The target was preprotein translocase subunit SecB from Cesiribacter.

Target sequence: MEKKKVNLGLSIAGIVELGFYVNEEVSLPEGKEAGLNITLSVEPQLAEEMVRFTVEAGFNLPDEPARFLAGGKVRTDYKVENLKSLAVKQGEEERLELPDQIAITMLSIAISHLRALLARSVCGTRHSHLILPIVNPAELFQQVKAKATNE

Starting minibinder sequence: QKEKGKIYFREDKDYYYLFFEKGGKVLALLLKKMKGLSLEDAKKIWYEFAKNRPEYQEIAELLQ

Computed backbone of the complex, before any changes:
């Protein structure tokens, strides 16, 4: 309960679907678990007080990873009031340091957008059982916090 | 342009991670762990995933 939220005026400025697909002709062999590829890209835009989170996921055949059963890609655009106040000078570079709770919230929301839209996309198809699982944010969060930069 | 990106690997109980950074941009690739799938297997899968996608071409090169 010591986790204190930083009051930065966080809001969602956009949810952009970048592509969804379901390949009903591709069938997961009986007894096999689908492979899962996830891609996360984080792009701060300090001048616009924006941070863009793009998440993509694909469920693939385990023995043929280039063949996908279903997948999708969504970008979540966050407006973050006072985002420049989180920029920290490190010598000649300026780096964005997001507070832990805000970074976790943004990541969780972005992934939840993809999870919901994937579930909608596969609903009523042979792949309706494919669900984007909860992603462990510990490793992702460390990288988002440490490597986000202005421009 | 001479700057090259960097990749590094992490894992937890559920996923293998490939992190790529270049300039101010960070990209993460996650592969769900499955029985019998090692990090070296994950690197091969990421290579196959990346090699024909222009946005991931540098990752493919770094994985070779």
């Amino acid at each position: 309960m010591e986790k204190k939220k930083v009051n930065l005026g966080l809001s969602i400025a956009g949810i952009v679907e970048l592509g969804f697909y379901v390949n009903e002709e591709v069938s997961l062999p009986e007894g096999k678990e689908a492979g899962l590829n996830i891609t996360l890209s984080v792009e701060p835009q300090l001048a616009e007080e924006m941070v863009r989170f793009t998440v993509e996921a694909g469920f693939n055949l385990p023995d043929e990873p280039a063949r996908f059963l279903a997948g999708g890609k969504v970008r979540t655009d966050y407006k973050v009031e006072n985002l420049k106040s989180l920029a920290v000078k490190q010598g000649e570079e300026e780096r964005l340091e997001l507070p832990d709770q805000i970074a976790i919230t943004m990541l969780s929301i972005a992934i939840s957008h993809l999870r919901a839209l994937l579930a909608r996309s596969v609903c009523g198809t042979r792949h309706s059982h494919l669900i984007l699982p909860i992603v462990n944010p510990a490793e992702l969060f460390q990288q988002v916090k440490a490597k986000a930069t202005n421009e | 342009q001479k700057e090259k990106g960097k990749i590094y690997f992490r894992e937890d109980k559920d996923y293998y991670y490939l992190f790529f950074e270049k300039g101010g941009k960070v990209l993460a690739l996650l592969l769900k762990k499955m029985k019998g799938l090692s990090l070296e297997d994950a690197k091969k899968i990421w290579y196959e995933f990346a090699k024909n996608r222009p946005e991931y071409q540098e990752i493919a090169e770094l994985l070779q």

All structures and changes in binding described here were predicted by computation, and none was confirmed by measurement.

## Variant 1: A28L

Binder A28, in the third strand, made a backbone hydrogen bond with target L40. With A28L present, the binder's predicted hold on the target loosened sharply, and the starting design remained the parent sequence.

The leucine kept the hydrogen bond and added side-chain contact with target L40, but binder F19 lost contact with target L140. The larger side chain may have crowded the space between the target's strand and helix, disturbing its neighbors.

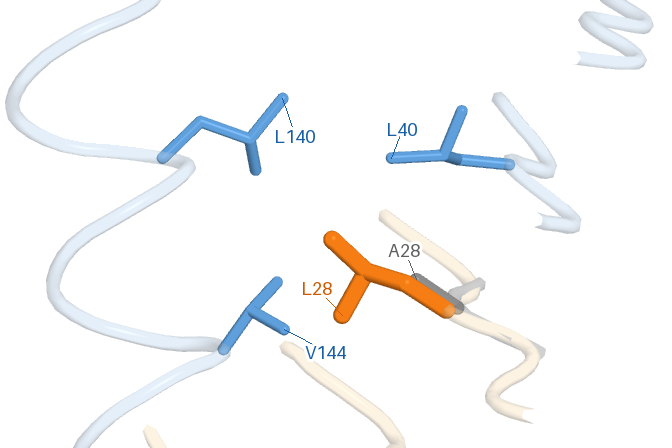
A28L beside target L40, L140 and V144, with the old side chain in gray, the new one in orange and target residues in blue. Only one of the repeated predictions is pictured each time, with dashes for its possible hydrogen bonds; only those that persist from model to model count as bonds in the text.

## Variant 2: I45A

Binder I45, in the first helix, rested against P65 in a target loop. When I45A was introduced, the modelled complex was tighter, and this variant became the parent sequence.

Alanine still reached target P65, and binder Y17 gained contact with target Q143. A methyl group was apparently enough here, and removing the branched side chain may have let the helix settle more comfortably against the loop.

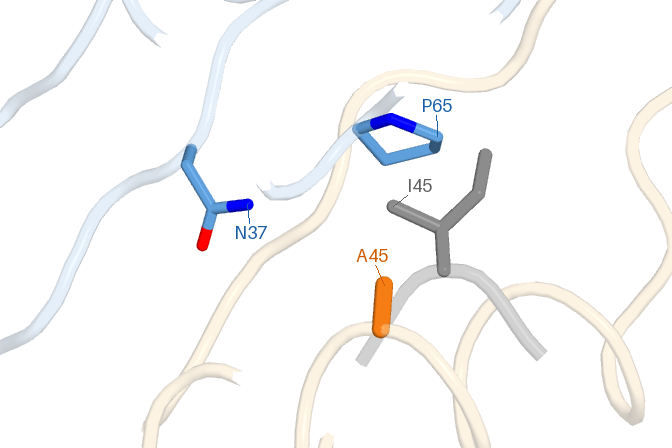
I45A with target N37 and P65.

## Variant 3: G23Y/V26F/M34H

Binder G23, in a loop, had no consistent target contact, V26 paired through its backbone with target V42, and M34 lay against target E33, A34, G35 and P62. With the parent sequence as the baseline, G23Y/V26F/M34H greatly lowered predicted affinity and was dropped.

Y23 reached target E93 and F26 added contacts with target L40 and V144, while H34 retained only target P62. Lost loop packing, crowding by phenylalanine or the loss of a flexible glycine could each have contributed.

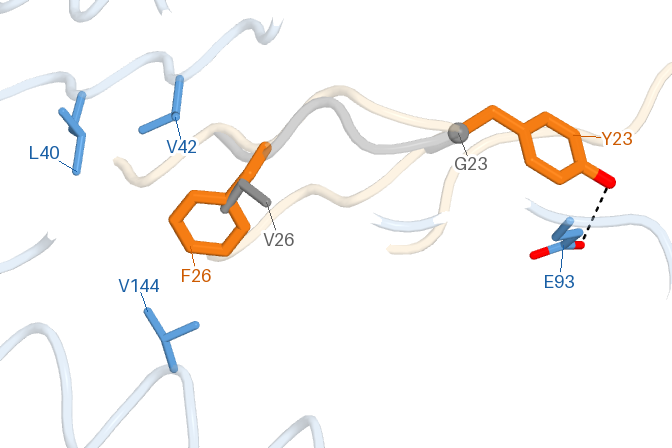
V26F and G23Y with target L40, V42, E93 and V144.

## Variant 4: V26L

Binder V26, with its backbone bond to target V42, was next changed alone. Modified through V26L, the binder held about steady in predicted affinity, so the parent sequence stayed.

Leucine preserved the bond and touched target V144, while binder R10 lost contact with target Q143. A backbone hydrogen bond needs no particular side chain, which probably explains why a similar aliphatic residue was tolerated.

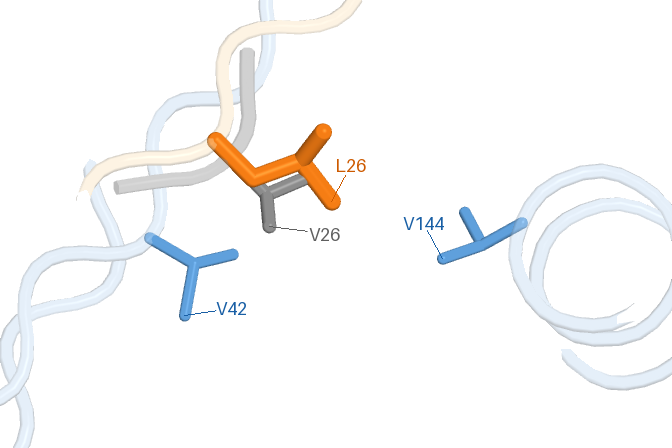
V26L with target V42 and V144.

## Variant 5: Y15G/G23A/L29A

Binder Y15, in the second strand, grazed target L36, I38, P133 and V135. L29, in the third, grazed target I38 and T39, and G23 had no lasting contact. Y15G/G23A/L29A was strongly unfavorable for predicted binding and was discarded.

The variant could not be placed reliably on the target, so there were no new contacts to read. Stripping large side chains from neighboring strands may have undermined the binder's own sheet, especially as glycine is a poor strand former.

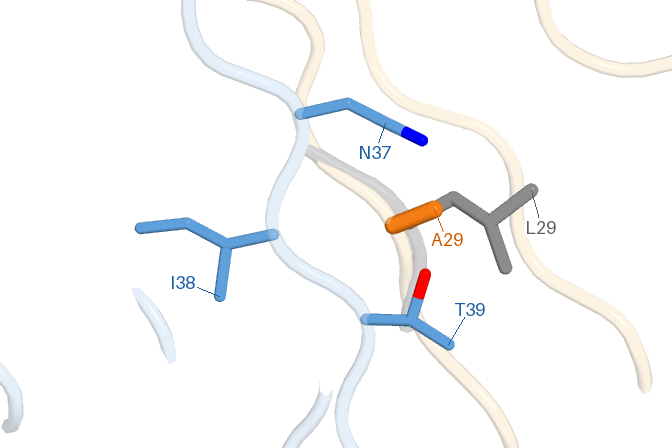
L29A with target N37, I38 and T39.

## Variant 6: Y17R/F19N/L30Q

Binder Y17 and F19, in the second strand, both leaned on target L140 and Q143, and F19 also reached V144. Binder L30 formed a backbone bond with target I38. With Y17R/F19N/L30Q in place, the computed grip on the target became much looser, and the parent sequence was kept.

R17 retained only target Q143, N19 touched target K147 instead of its former partners, and Q30 kept its backbone bond while meeting target L140. Together the mutations put polar groups against the target helix's hydrophobic L140 and V144, a likely reason for the loss.

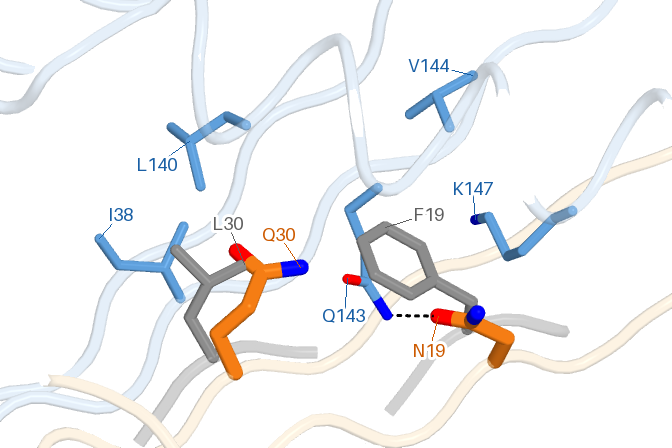
L30Q and F19N with target I38, L140, Q143, V144 and K147.

## Variant 7: D12L

Binder D12 sat in a loop near target E139, which shares its negative charge. Once D12L was introduced, the predicted complex was weaker, and the mutation was left behind.

Leucine removed that pairing and contacted target Q143, but binder R10 lost Q143 and came near the likewise positive target K147. That shift may have outweighed any relief, or aspartate may simply have suited the turn better.

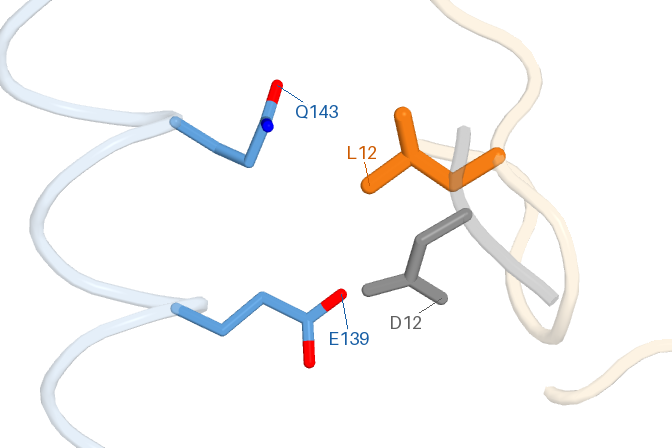
D12L with target E139 and Q143.

## Variant 8: K32E

Binder K32, in the third strand, formed a salt bridge with target E33 and met target L36 through both packing and a backbone bond. Against the parent sequence, K32E kept predicted affinity near baseline and was not adopted.

Glutamate gave up the salt bridge but kept both interactions with target L36 and added a hydrogen bond to its backbone. Since even a charge reversal was tolerated, the bridge was probably dispensable or compensated by the new bond.

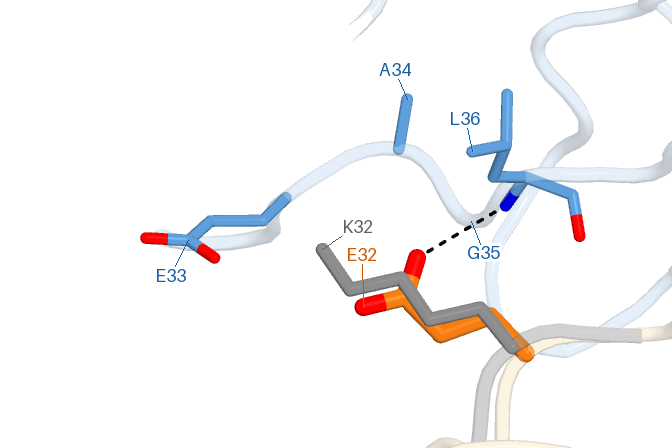
K32E with target E33, A34, G35 and L36.

## Variant 9: F49M

Binder F49, in the first helix, made only glancing contact with target T39, E56 and F68. The binder was modified through F49M, and its predicted affinity rose. This variant, carrying I45A/F49M, became the parent sequence.

Methionine itself only brushed target T39. Elsewhere, binder L27 gained contact with T39, and binder L31 and L37 with target P65. Replacing a rigid ring with a flexible chain may have helped these neighbors seat, although the same contacts also appeared in the unsuccessful variant 6.

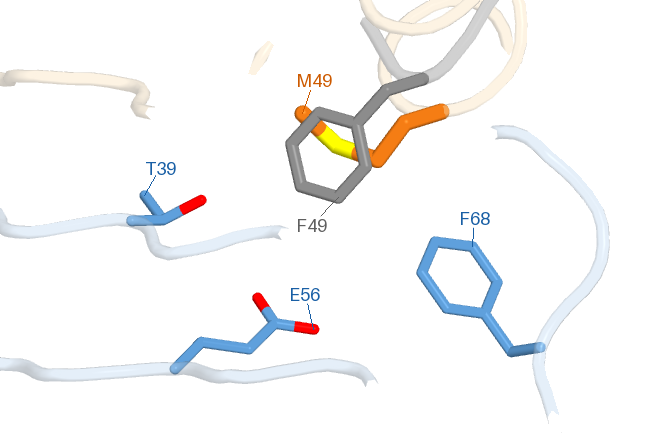
F49M with target T39, E56 and F68.

## Variant 10: E3D/D12N/L30F

Binder E3 lay near the similarly charged target E93, D12 now just skimmed target Q143, and L30 had its backbone bond to target I38. With E3D/D12N/L30F present, the expected hold on the target loosened, so the parent sequence stood.

D3 had no persistent contact, N12 hydrogen-bonded to target E139, and F30 added packing with target I38 and L140. These contacts looked helpful and do not explain the decline. Crowding by the ring or the loss of D12 might have been responsible.

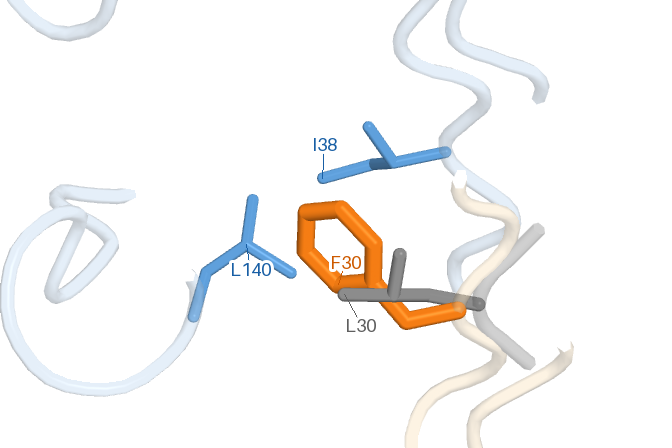
L30F with target I38 and L140.

## Variant 11: V26L

Binder V26 still paired with the backbone of target V42 in the updated parent sequence. When V26L was introduced here, the modelled complex was about as tight as before, and valine was retained.

Leucine kept only the backbone bond this time, and binder E21 gained a salt bridge with target R95. The repeated result suggested that slightly more aliphatic bulk neither helped nor hurt.

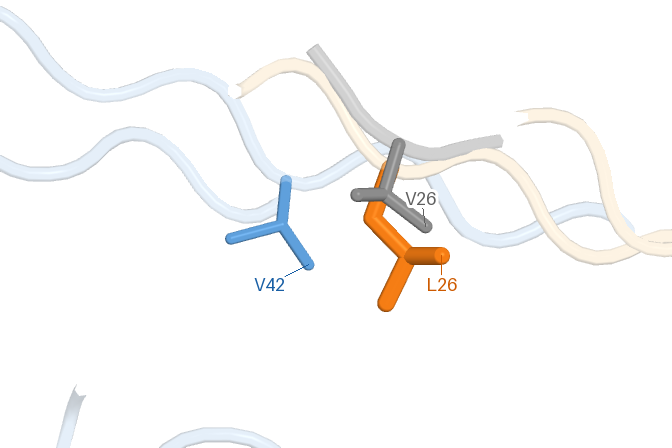
V26L with target V42.

## Variant 12: L30V/A45L/E55Q

Binder L30 was backbone-bonded to target I38, A45 touched target P65, and E55, in a loop, formed a salt bridge with target K73. Relative to the parent sequence, L30V/A45L/E55Q lowered predicted affinity steeply and was rejected.

No dependable binding arrangement emerged. Restoring bulk at position 45 ran against the earlier gain from alanine, but neutralizing E55 or shortening L30 could also have mattered.

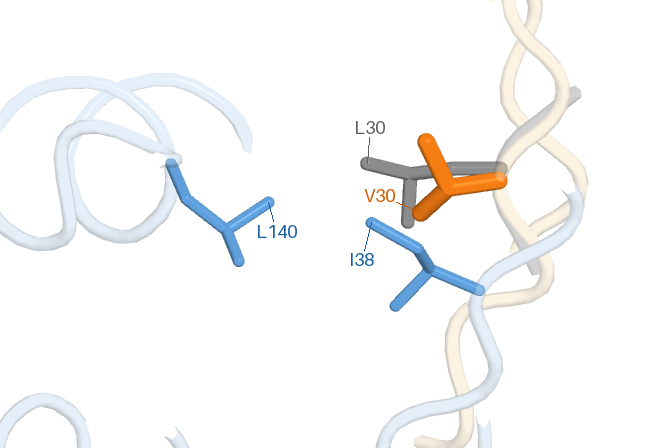
L30V with target I38 and L140, with the variant overlaid on the earlier design's bound position.

## Variant 13: Y8L

Binder Y8, in the first strand, lay against K147 on the target helix. After modification through Y8L, the binder's computed affinity stayed roughly level, and the parent sequence was unchanged.

Leucine made only faint contact with target K147 and A148. The aromatic ring therefore seemed to contribute little at this edge of the interface.

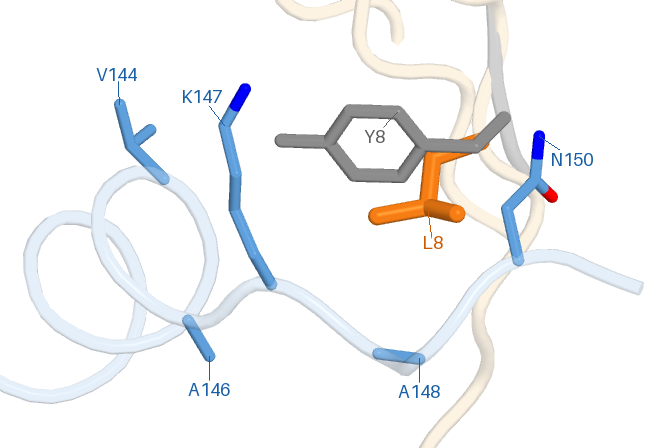
Y8L with target V144, A146, K147, A148 and N150.

## Variant 14: R53N

Binder R53, in a loop, formed a salt bridge with target E56 while sitting near the positive target K73. R53N was unfavorable for predicted binding and was not carried forward.

The shorter, neutral asparagine had no regular contact with the target. The attraction to target E56 was apparently worth more than any repulsion from K73.

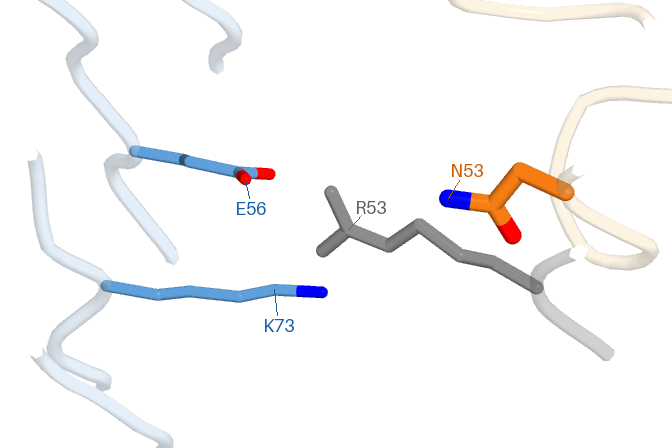
R53N with target E56 and K73.

## Variant 15: F19H/K32R/M34L

Binder F19 touched target Q143 and V144, K32 engaged target E33 and L36, and M34 rested on target E33, G35 and P62. Given F19H/K32R/M34L, the predicted hold on the target loosened considerably, and the parent sequence remained.

H19 stayed against target V144 and hydrogen-bonded to its backbone, but lost Q143. R32 kept the lysine's interactions and added a bond to the backbone of target A34, while L34 lost target E33. The polar residue at 19 was a plausible cause, echoing variant 6, though position 34 had also changed in the unsuccessful variant 3.

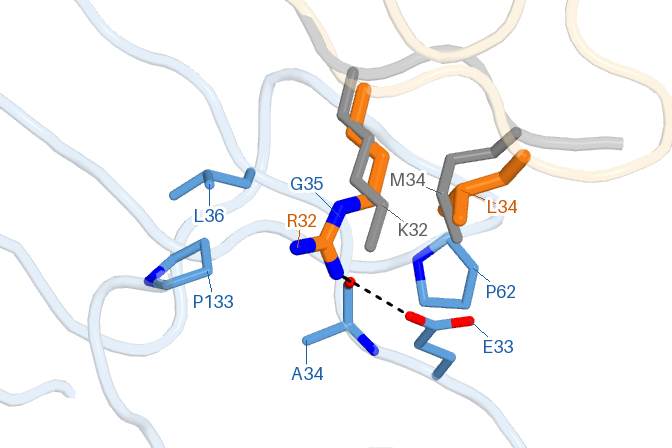
K32R and M34L with target E33, A34, G35, L36, P62 and P133.

## Variant 16: R10Y/L29M/I59V

Binder R10, in the first strand, hydrogen-bonded to the backbone of target Q143. L29 touched target T39, and I59, in the second helix, had no stable target contact. When R10Y/L29M/I59V was introduced, the predicted complex was tighter, and all three mutations entered the parent sequence.

Y10 lay against target Q143, M29 kept T39, and V59 remained out of contact. Tyrosine may have offered a broad packing surface without a positive charge near target K147, but no variant separated its effect from the other two.

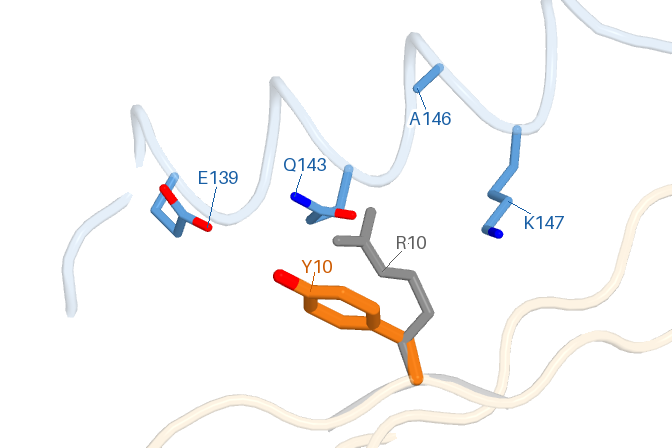
R10Y with target E139, Q143, A146 and K147.

## Variant 17: L31E

Binder L31, in the third strand, sat against target P65. Compared with the parent sequence, L31E drastically lowered predicted affinity and was set aside.

The complex could no longer be modelled with confidence. Burying a carboxylate against a nonpolar proline ring would be costly, which probably accounts for the result.

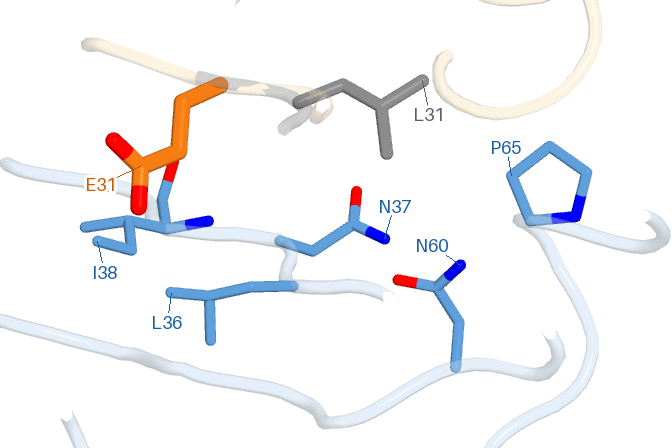
L31E with target L36, N37, I38, N60 and P65, with the variant superimposed on the earlier design's bound position.

## What the predictions favor

The best design was variant 16, which carried R10Y/L29M/I45A/F49M/I59V and was predicted to bind far better than the start, with a confidently modelled interface.

Final sequence: QKEKGKIYFYEDKDYYYLFFEKGGKVLAMLLKKMKGLSLEDAKKAWYEMAKNRPEYQEVAELLQ

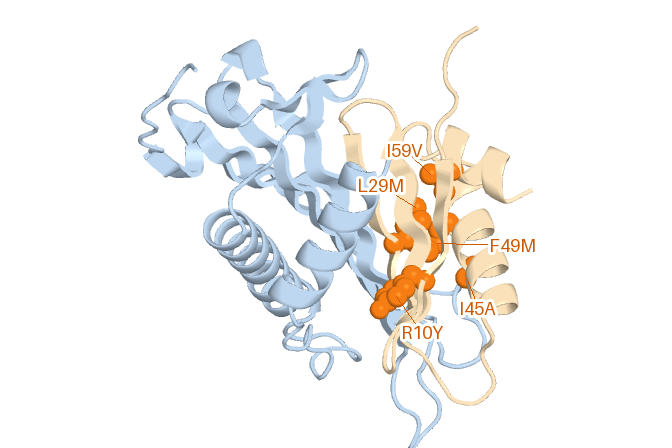
The whole final complex, with the target in pale blue, the binder in pale orange and side chains that differ from the start as orange spheres.

The predictions favored a binder that extends the target's sheet, with binder positions 26, 28, 30 and 32 pairing through their backbones with target V42, L40, I38 and L36. Position 28 preferred alanine to leucine, 26 accepted valine or leucine, and 32 tolerated either charge.

On one side of that strand, binder Y17, F19 and L30 covered L140, Q143 and V144 of the target helix, with Y10 alongside. Aromatic or hydrophobic side chains looked best there, although the evidence came from combined mutations. On the other side, target P65 favored nonpolar leucine at binder 31 and a small alanine at 45, and methionine did better than phenylalanine at nearby 49. Among the charged contacts, binder R53 with target E56 had the clearest support.

The changes to avoid were bulk at binder 28 or 45, a negative charge at 31, leucine at 12, loss of the arginine at 53 and, less certainly, polar residues facing the target's hydrophobic helix surface. Added contacts alone were a poor guide, since the single mutations that improved predicted binding both made a side chain less bulky.